# Mutating a minibinder against a YfcL family protein

Target, a YfcL family protein from Gammaproteobacteria (possibly one domain of it): MSGKTITDMSVELDAVFDDIIAQGNDDELFASGYLRGHFDLVVARLTMSGVEDQSQFWPALHESVAASAHELNEADLALVNGMLARLQSHT

Starting minibinder, 88 residues: SNFPPSPDLKEALLIIDVYSRGFLSVIDIPKEKNLKAVKLNYNRAMKVLEEIYKKLSPEEKKVLEEEIKKFTELYKEVIKIMEEKAAQ

Structure prediction before any mutation:
């Protein structure tokens, strides 16, 4: 959204992650927990680069997951990609 | 040792901080899937930290080595606590 910073978005998504941790099933817990690590890395890197525009966040997050996709089997990667889509729909 | 940290060291320290907070956020929810995610996230953080380490001056390498030691000790403690709780 115009005017929303990456910091503002990260606070909103932190709340979504916390809700999933409290109420999610095993697949949601894994996908969100794994994705939290990528999310944290992307936020840290964009913040250190001085990027404030949230439009760069989602492409960076997708790229981060794709670069590490070899860590996951096919089923786990599908869970992570589904969670990515779910988080993107919240913003 | 009073010079401001380089941008690379600042990034490494921030990564350590945010990943450490993430580990602690799930320490009381010791489900197998959370353990799996924590381990994968630690391994990824370490790969990134190794890449940053290569760019650092010798002085900053020593700083990061000490911080990574603390980070790894925290990770191991979190995994231990979670595994102990999961076994109950």
């Amino acid at each position: 959204m115009s005017g929303k910073t990456i910091t503002d978005m990260s606070v909103e998504l932190d709340a979504v992650f916390d809700d999933i941790i409290a109420q999610g099933n095993d697949d949601e817990l894994f996908a969100s927990g794994y994705l939290r690590g990528h999310f944290d890395l992307v936020v840290a890197r964009l913040t250190m680069s001085g990027v404030e525009d949230q439009s760069q966040f989602w492409p960076a997050l997708h790229e981060s997951v794709a670069a590490s996709a070899h860590e996951l089997n096919e089923a786990d990667l599908a869970l992570v990609n589904g969670m990515l889509a779910r988080l993107q729909s919240h913003t | 040792s009073n010079f401001p940290p380089s941008p690379d060291l600042k990034e490494a320290l921030l990564i350590i901080d945010v990943y450490s907070r993430g580990f602690l956020s799930v320490i009381d929810i010791p489900k197998e899937k959370n353990l799996k995610a924590v381990k994968l996230n630690y391994n990824r953080a370490m790969k990134v930290l190794e890449e940053i380490y290569k760019k650092l001056s010798p002085e900053e390498k020593k700083v990061l080595e000490e911080e990574i030691k603390k980070f790894t000790e925290l990770y191991k403690e979190v995994i231990k606590i979670m595994e102990e709780k999961a076994a109950q």

The site is largely helical. Target residues I21, L29, F30, Y34 and L41 offer nonpolar surface around two glycines, G33 and G37, while the target's D26, D27, E71, D76 and R45 supply charge. The binder meets them with helices 1 and 2 and the loop between.

All structures here are computed, and outcomes reflect predicted interface quality rather than measured affinity. Each design is made from, and compared with, the best so far, called the incumbent. Mutations are always in the binder.

## D17E/R44I

Problem: What is the expected binding outcome of D17E/R44I?

Solution: Probably unchanged binding, so the start remains the incumbent. On helix 2, R44 hydrogen-bonds to target Y34 and H38 and pairs with target E71. Isoleucine keeps only the packing against the two rings, but binder K47 takes over the salt bridge, which may compensate. Position 17, on helix 1, makes no lasting contact either way.

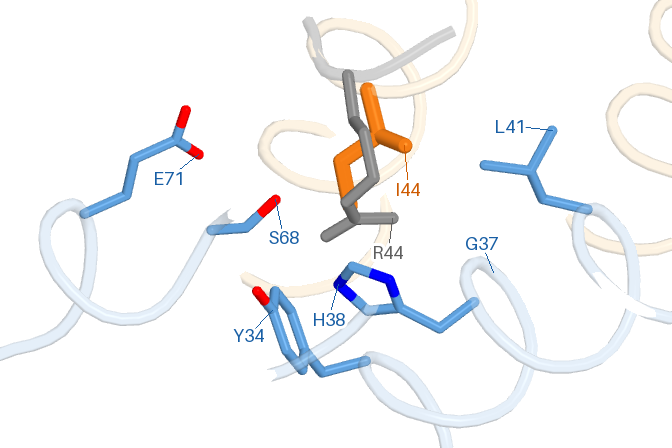
R44I, with the old side chain gray, the new one orange, and target residues including Y34, H38 and E71 blue. Dashes in these pictures mark polar contacts in a single prediction; the text counts only contacts that most of the models share.

## K33G

Problem: Is K33G bad news for binding?

Solution: No, it is predicted to be very good news, and this design becomes the incumbent. Early in helix 2, K33 lies against target D26 and F30 and pairs with target D27. Glycine gives that up, but its backbone and that of binder E32 hydrogen-bond to target D26, and binder N34 reaches target L29. Removing the long side chain probably lets this end of the helix settle closer.

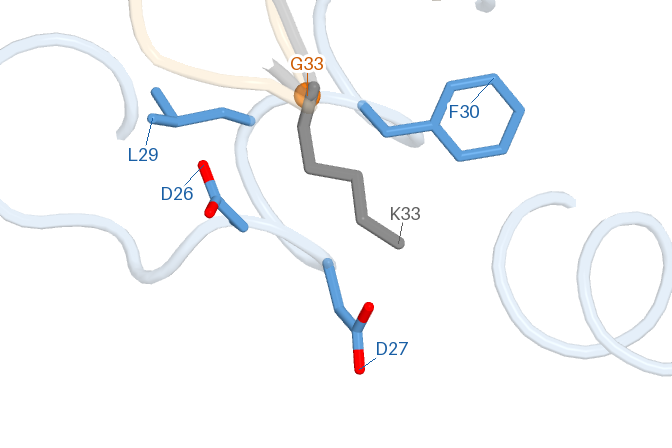
K33G beside target D26, D27, L29 and F30.

## R44V

Problem: Is the interaction with the target likely to be reinforced by R44V?

Solution: Yes, the prediction is a reinforced interaction, and R44V is carried forward. Arginine's hydrogen bond to target H38 and salt bridge to target E71 give way to valine's contact with target S68. Binder L40, N41 and K47 gain packing against target L72, Y34 and E71, respectively. A compact side chain may help its neighbors seat, whereas the larger isoleucine, tried with D17E on the start, brings no gain.

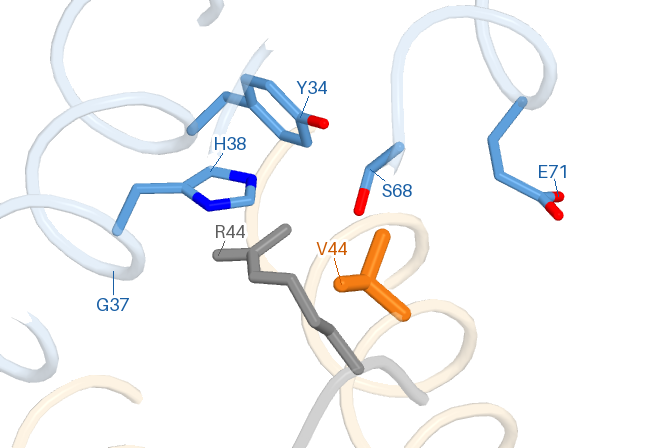
R44V among target Y34, H38, S68 and E71.

## V18A/A37G

Problem: Does V18A/A37G weaken or strengthen binding?

Solution: It greatly weakens predicted binding and is dropped. On helix 1, A18 still touches target D40 but loses valine's contact with target L41. On helix 2, A37 rests against target F30 and G33, whereas glycine only grazes F30. Both mutations remove nonpolar surface, and this design alone cannot divide the cost between them.

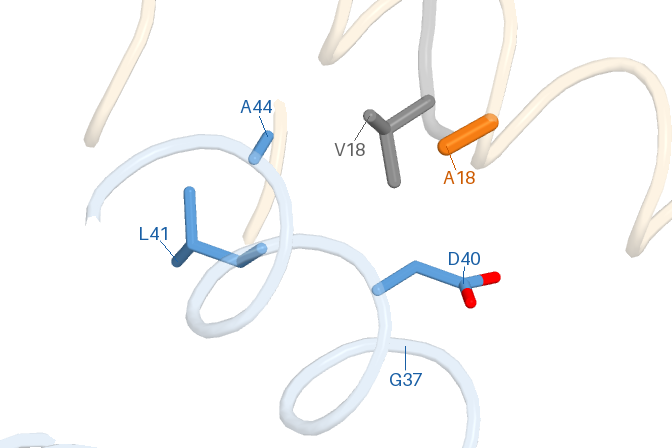
V18A near target D40, L41 and A44.

## K31N

Problem: If the K31N variant were made, would it lose grip on the target?

Solution: Yes, its grip is expected to loosen, so K31 stays. Either residue at this loop position touches target L29, but with asparagine, binder E32 and G33 lose their backbone hydrogen bonds to target D26. The loop may help position the start of helix 2.

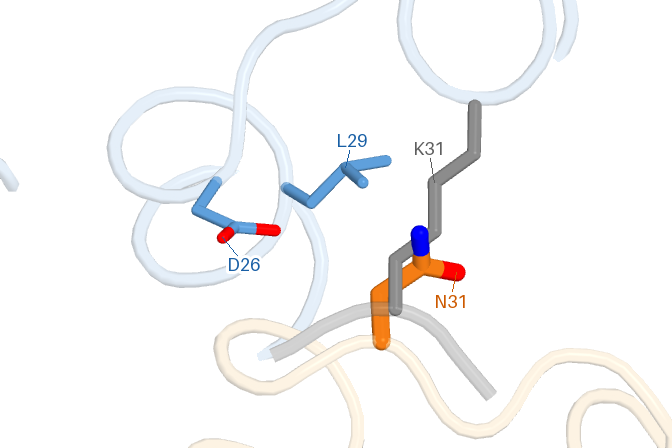
K31N beside target D26 and L29.

## G33R

Problem: What is G33R expected to do to binding?

Solution: Probably diminish it, so the incumbent stands. Arginine forms salt bridges with target D27 and D76 and leans on target F30, but the backbone hydrogen bonds to target D26 disappear. Although positive charge suits this acidic patch, a long side chain seems to hold the helix away, as the original lysine may.

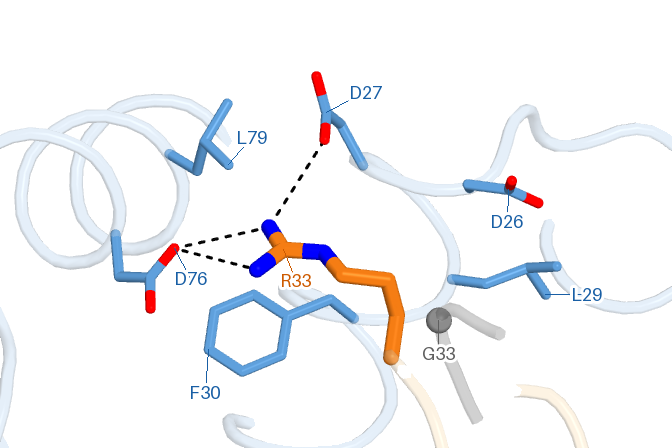
G33R with target D26, D27, F30 and D76.

## K36N/K47R

Problem: May I ask whether K36N/K47R is bad news for binding?

Solution: The predicted news is neither good nor bad, and neither helix 2 mutation is kept. N36 still touches target F30 but lacks lysine's salt bridge to target D76. R47 preserves the pairing with target E71 and adds a hydrogen bond to target S68. These changes may cancel, or each may matter little.

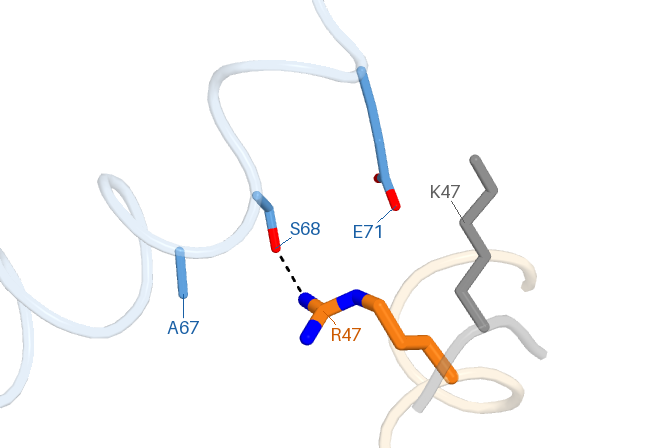
K47R near target A67, S68 and E71.

## E32K

Problem: Is E32K likely to reinforce the interaction?

Solution: No, the modelled interaction is left as is, and E32 stays. This helix 2 residue hydrogen-bonds to target D26 through its backbone, which lysine does too. That probably explains why reversing the charge matters so little.

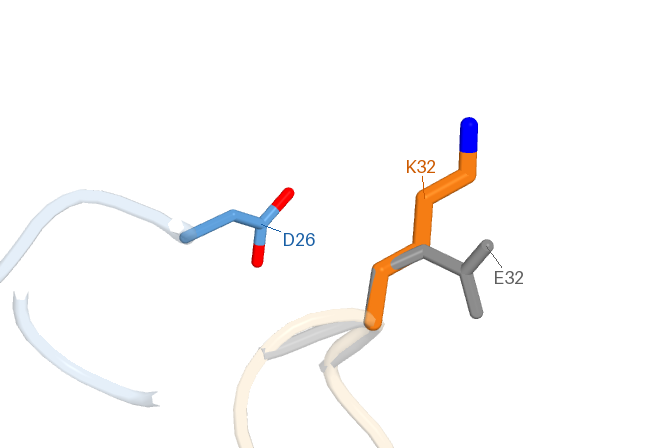
E32K beside target D26.

## G33L

Problem: Does G33L weaken or strengthen binding?

Solution: It weakens computed binding, and glycine is retained. Leucine packs against target D26 and F30, while binder positions 32 and 33 lose their backbone hydrogen bonds to D26. Because uncharged leucine also fares worse than glycine, bulk is a likelier problem here than charge.

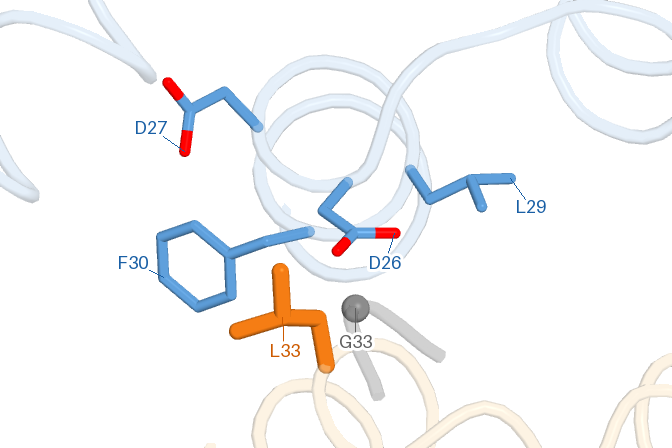
G33L among target D26, D27, L29 and F30.

## A37G

Problem: Would a variant with A37G alone lose grip on the target?

Solution: Yes, its predicted grip loosens, so A37 remains. Without alanine's methyl group, contact with target G33 vanishes and contact with target F30 becomes faint. The methyl probably fills a shallow hollow over the target's glycine, and alanine also favors a helix more than glycine does. The larger drop for V18A/A37G on the same incumbent suggests that V18A adds a cost of its own.

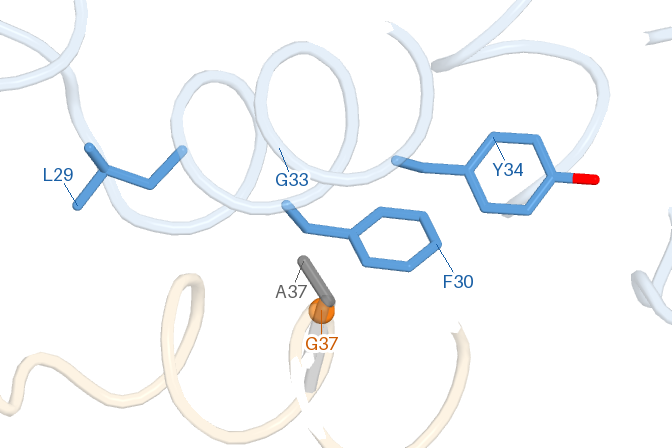
A37G facing target L29, F30, G33 and Y34.

## N34L/V48L

Problem: What binding outcome is expected for N34L/V48L?

Solution: Probably improved binding, and both helix 2 mutations enter the incumbent. L34 keeps asparagine's contact with target L29 and also reaches target I21, matching a nonpolar side chain to a nonpolar patch. L48 just brushes target L41 and R45, where V48 has no lasting contact. The contacts point toward position 34, but neither mutation is tested alone.

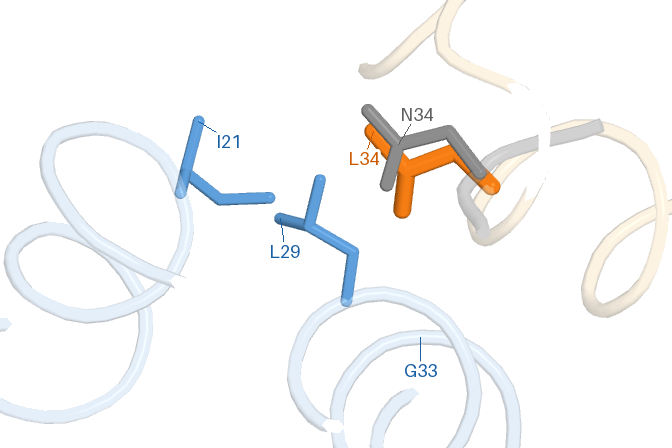
N34L beside target I21, L29 and G33.

## G33P

Problem: Would G33P be bad news for binding?

Solution: No, it is predicted to be neither good nor bad, and glycine stays. Proline trades the backbone hydrogen bond to target D26 for packing against target D26, L29 and F30, so that bond appears dispensable. Proline is compact and often comfortable in a helix's first turn, which may set it apart from lysine, arginine and leucine.

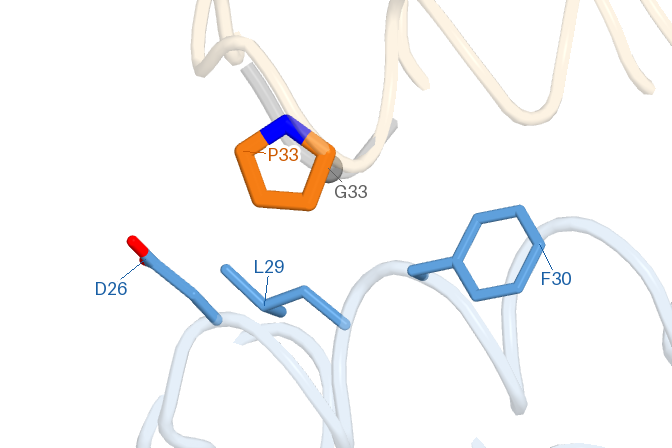
G33P next to target D26, L29 and F30.

## K47R

Problem: Is the interaction likely to be reinforced by K47R alone?

Solution: No, it is expected to stay as it is, and K47 remains. Lysine rests against target E71, while arginine forms a salt bridge with it, hydrogen-bonds to target S68 and touches target H70. Polar contacts compete with water, which may be why the additions bring no clear benefit.

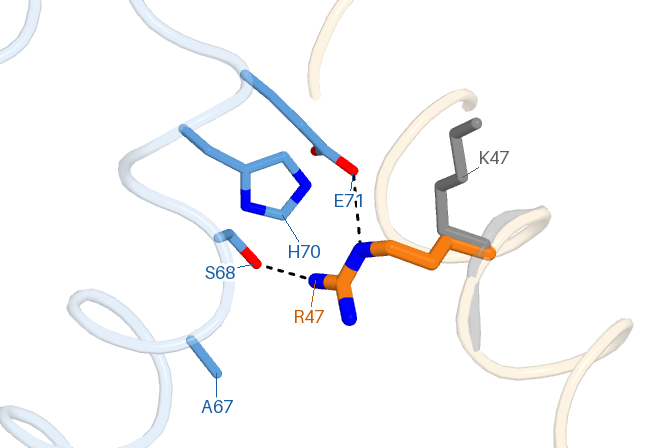
K47R with target S68, H70 and E71.

## L14N

Problem: Does L14N weaken or strengthen binding?

Solution: Neither; predicted binding is steady, and the incumbent stands. On helix 1, L14 touches target L41, A44, R45 and M48, whereas asparagine reaches only M48. The contacts do not explain why losing this much packing is tolerated.

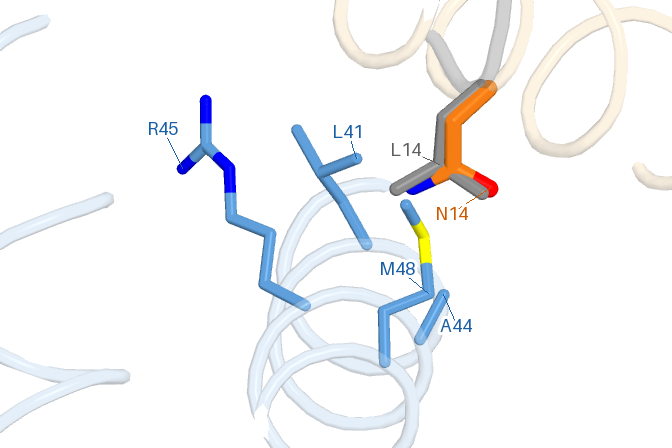
L14N facing target L41, A44, R45 and M48.

## P4I/L35I

Problem: If the P4I/L35I variant were made, would it lose grip?

Solution: No, its modelled grip stays about the same, and the pair is not kept. Position 4 lies in the binder's opening loop and position 35 in helix 2. Neither engages the target consistently before or after mutation, which fits the outcome.

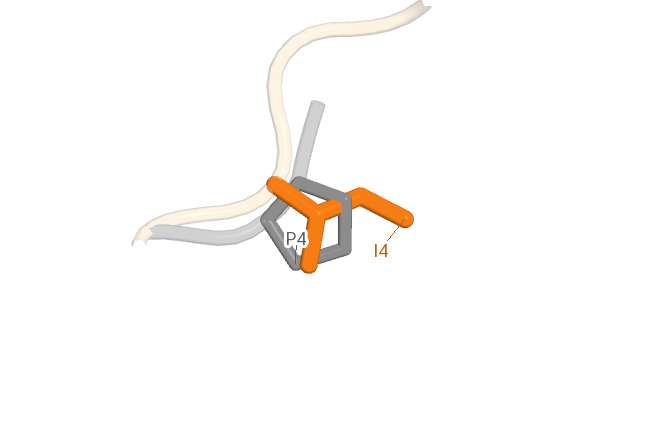
P4I, with no target residue close enough to be drawn.

## I79V

Problem: What is the expected binding outcome of I79V?

Solution: Probably unchanged binding, so I79 stays. This position is on helix 3, and neither side chain has a lasting contact with the target. Trimming one carbon there presumably leaves the interface undisturbed.

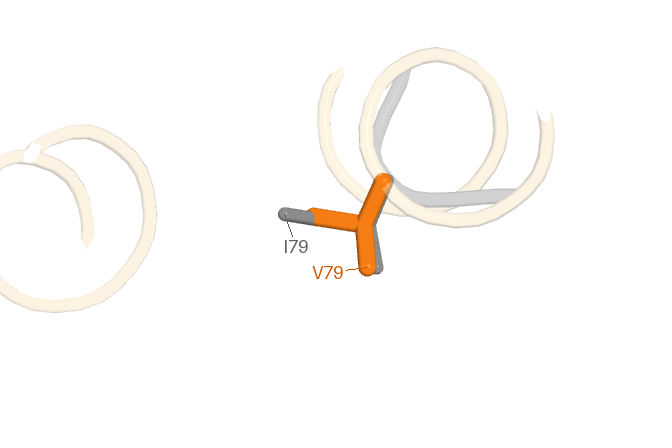
I79V, with no target residue near enough to show.

## A37Y/L40N

Problem: Is A37Y/L40N bad news for binding?

Solution: Yes, it is predicted to be very bad news, and the incumbent stands. Y37 touches target F30 and G33 but loses alanine's contact with target Y34. One turn along helix 2, L40 packs against target F30, Y34 and L72, while N40 retains only F30. Tyrosine may be too large for its space and asparagine too polar for its patch, but their effects cannot be separated here.

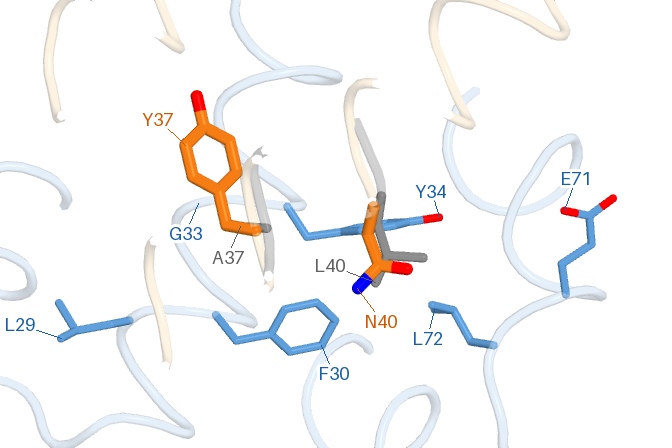
A37Y/L40N against target F30, G33, Y34 and L72.

## K33G/N34L/R44V/V48L

The best design overall carries these four mutations: SNFPPSPDLKEALLIIDVYSRGFLSVIDIPKEGLLKAVKLNYNVAMKLLEEIYKKLSPEEKKVLEEEIKKFTELYKEVIKIMEEKAAQ

It ranks far above the start in predicted binding, and its interface is modelled with confidence.

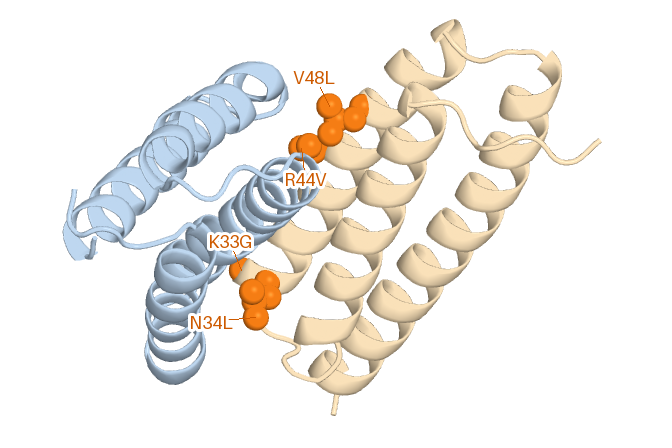
The whole final complex, with the target pale blue, the binder pale orange and the side chains that differ from the start as orange spheres.

## What this target wants from a binder

The predictions favor a binder whose helix 2 lies close against target L29, F30, G33 and Y34. Binder position 33 does best with a compact residue, glycine or proline, and position 37 with alanine. Valine is preferred to arginine at 44, and leucines at 34 and 48 are favored as a pair. Binder L40 and, on helix 1, V18 supply nonpolar packing that appears worth keeping, although each is changed only alongside another mutation. In the connecting loop, lysine is preferred to asparagine at 31.

The predictions are largely indifferent to E32K, K47R, L14N and the tested mutations away from the interface. They argue against long side chains at binder position 33, even ones that add salt bridges, against glycine at 37, and against combining a bulky residue at 37 with a polar one at 40.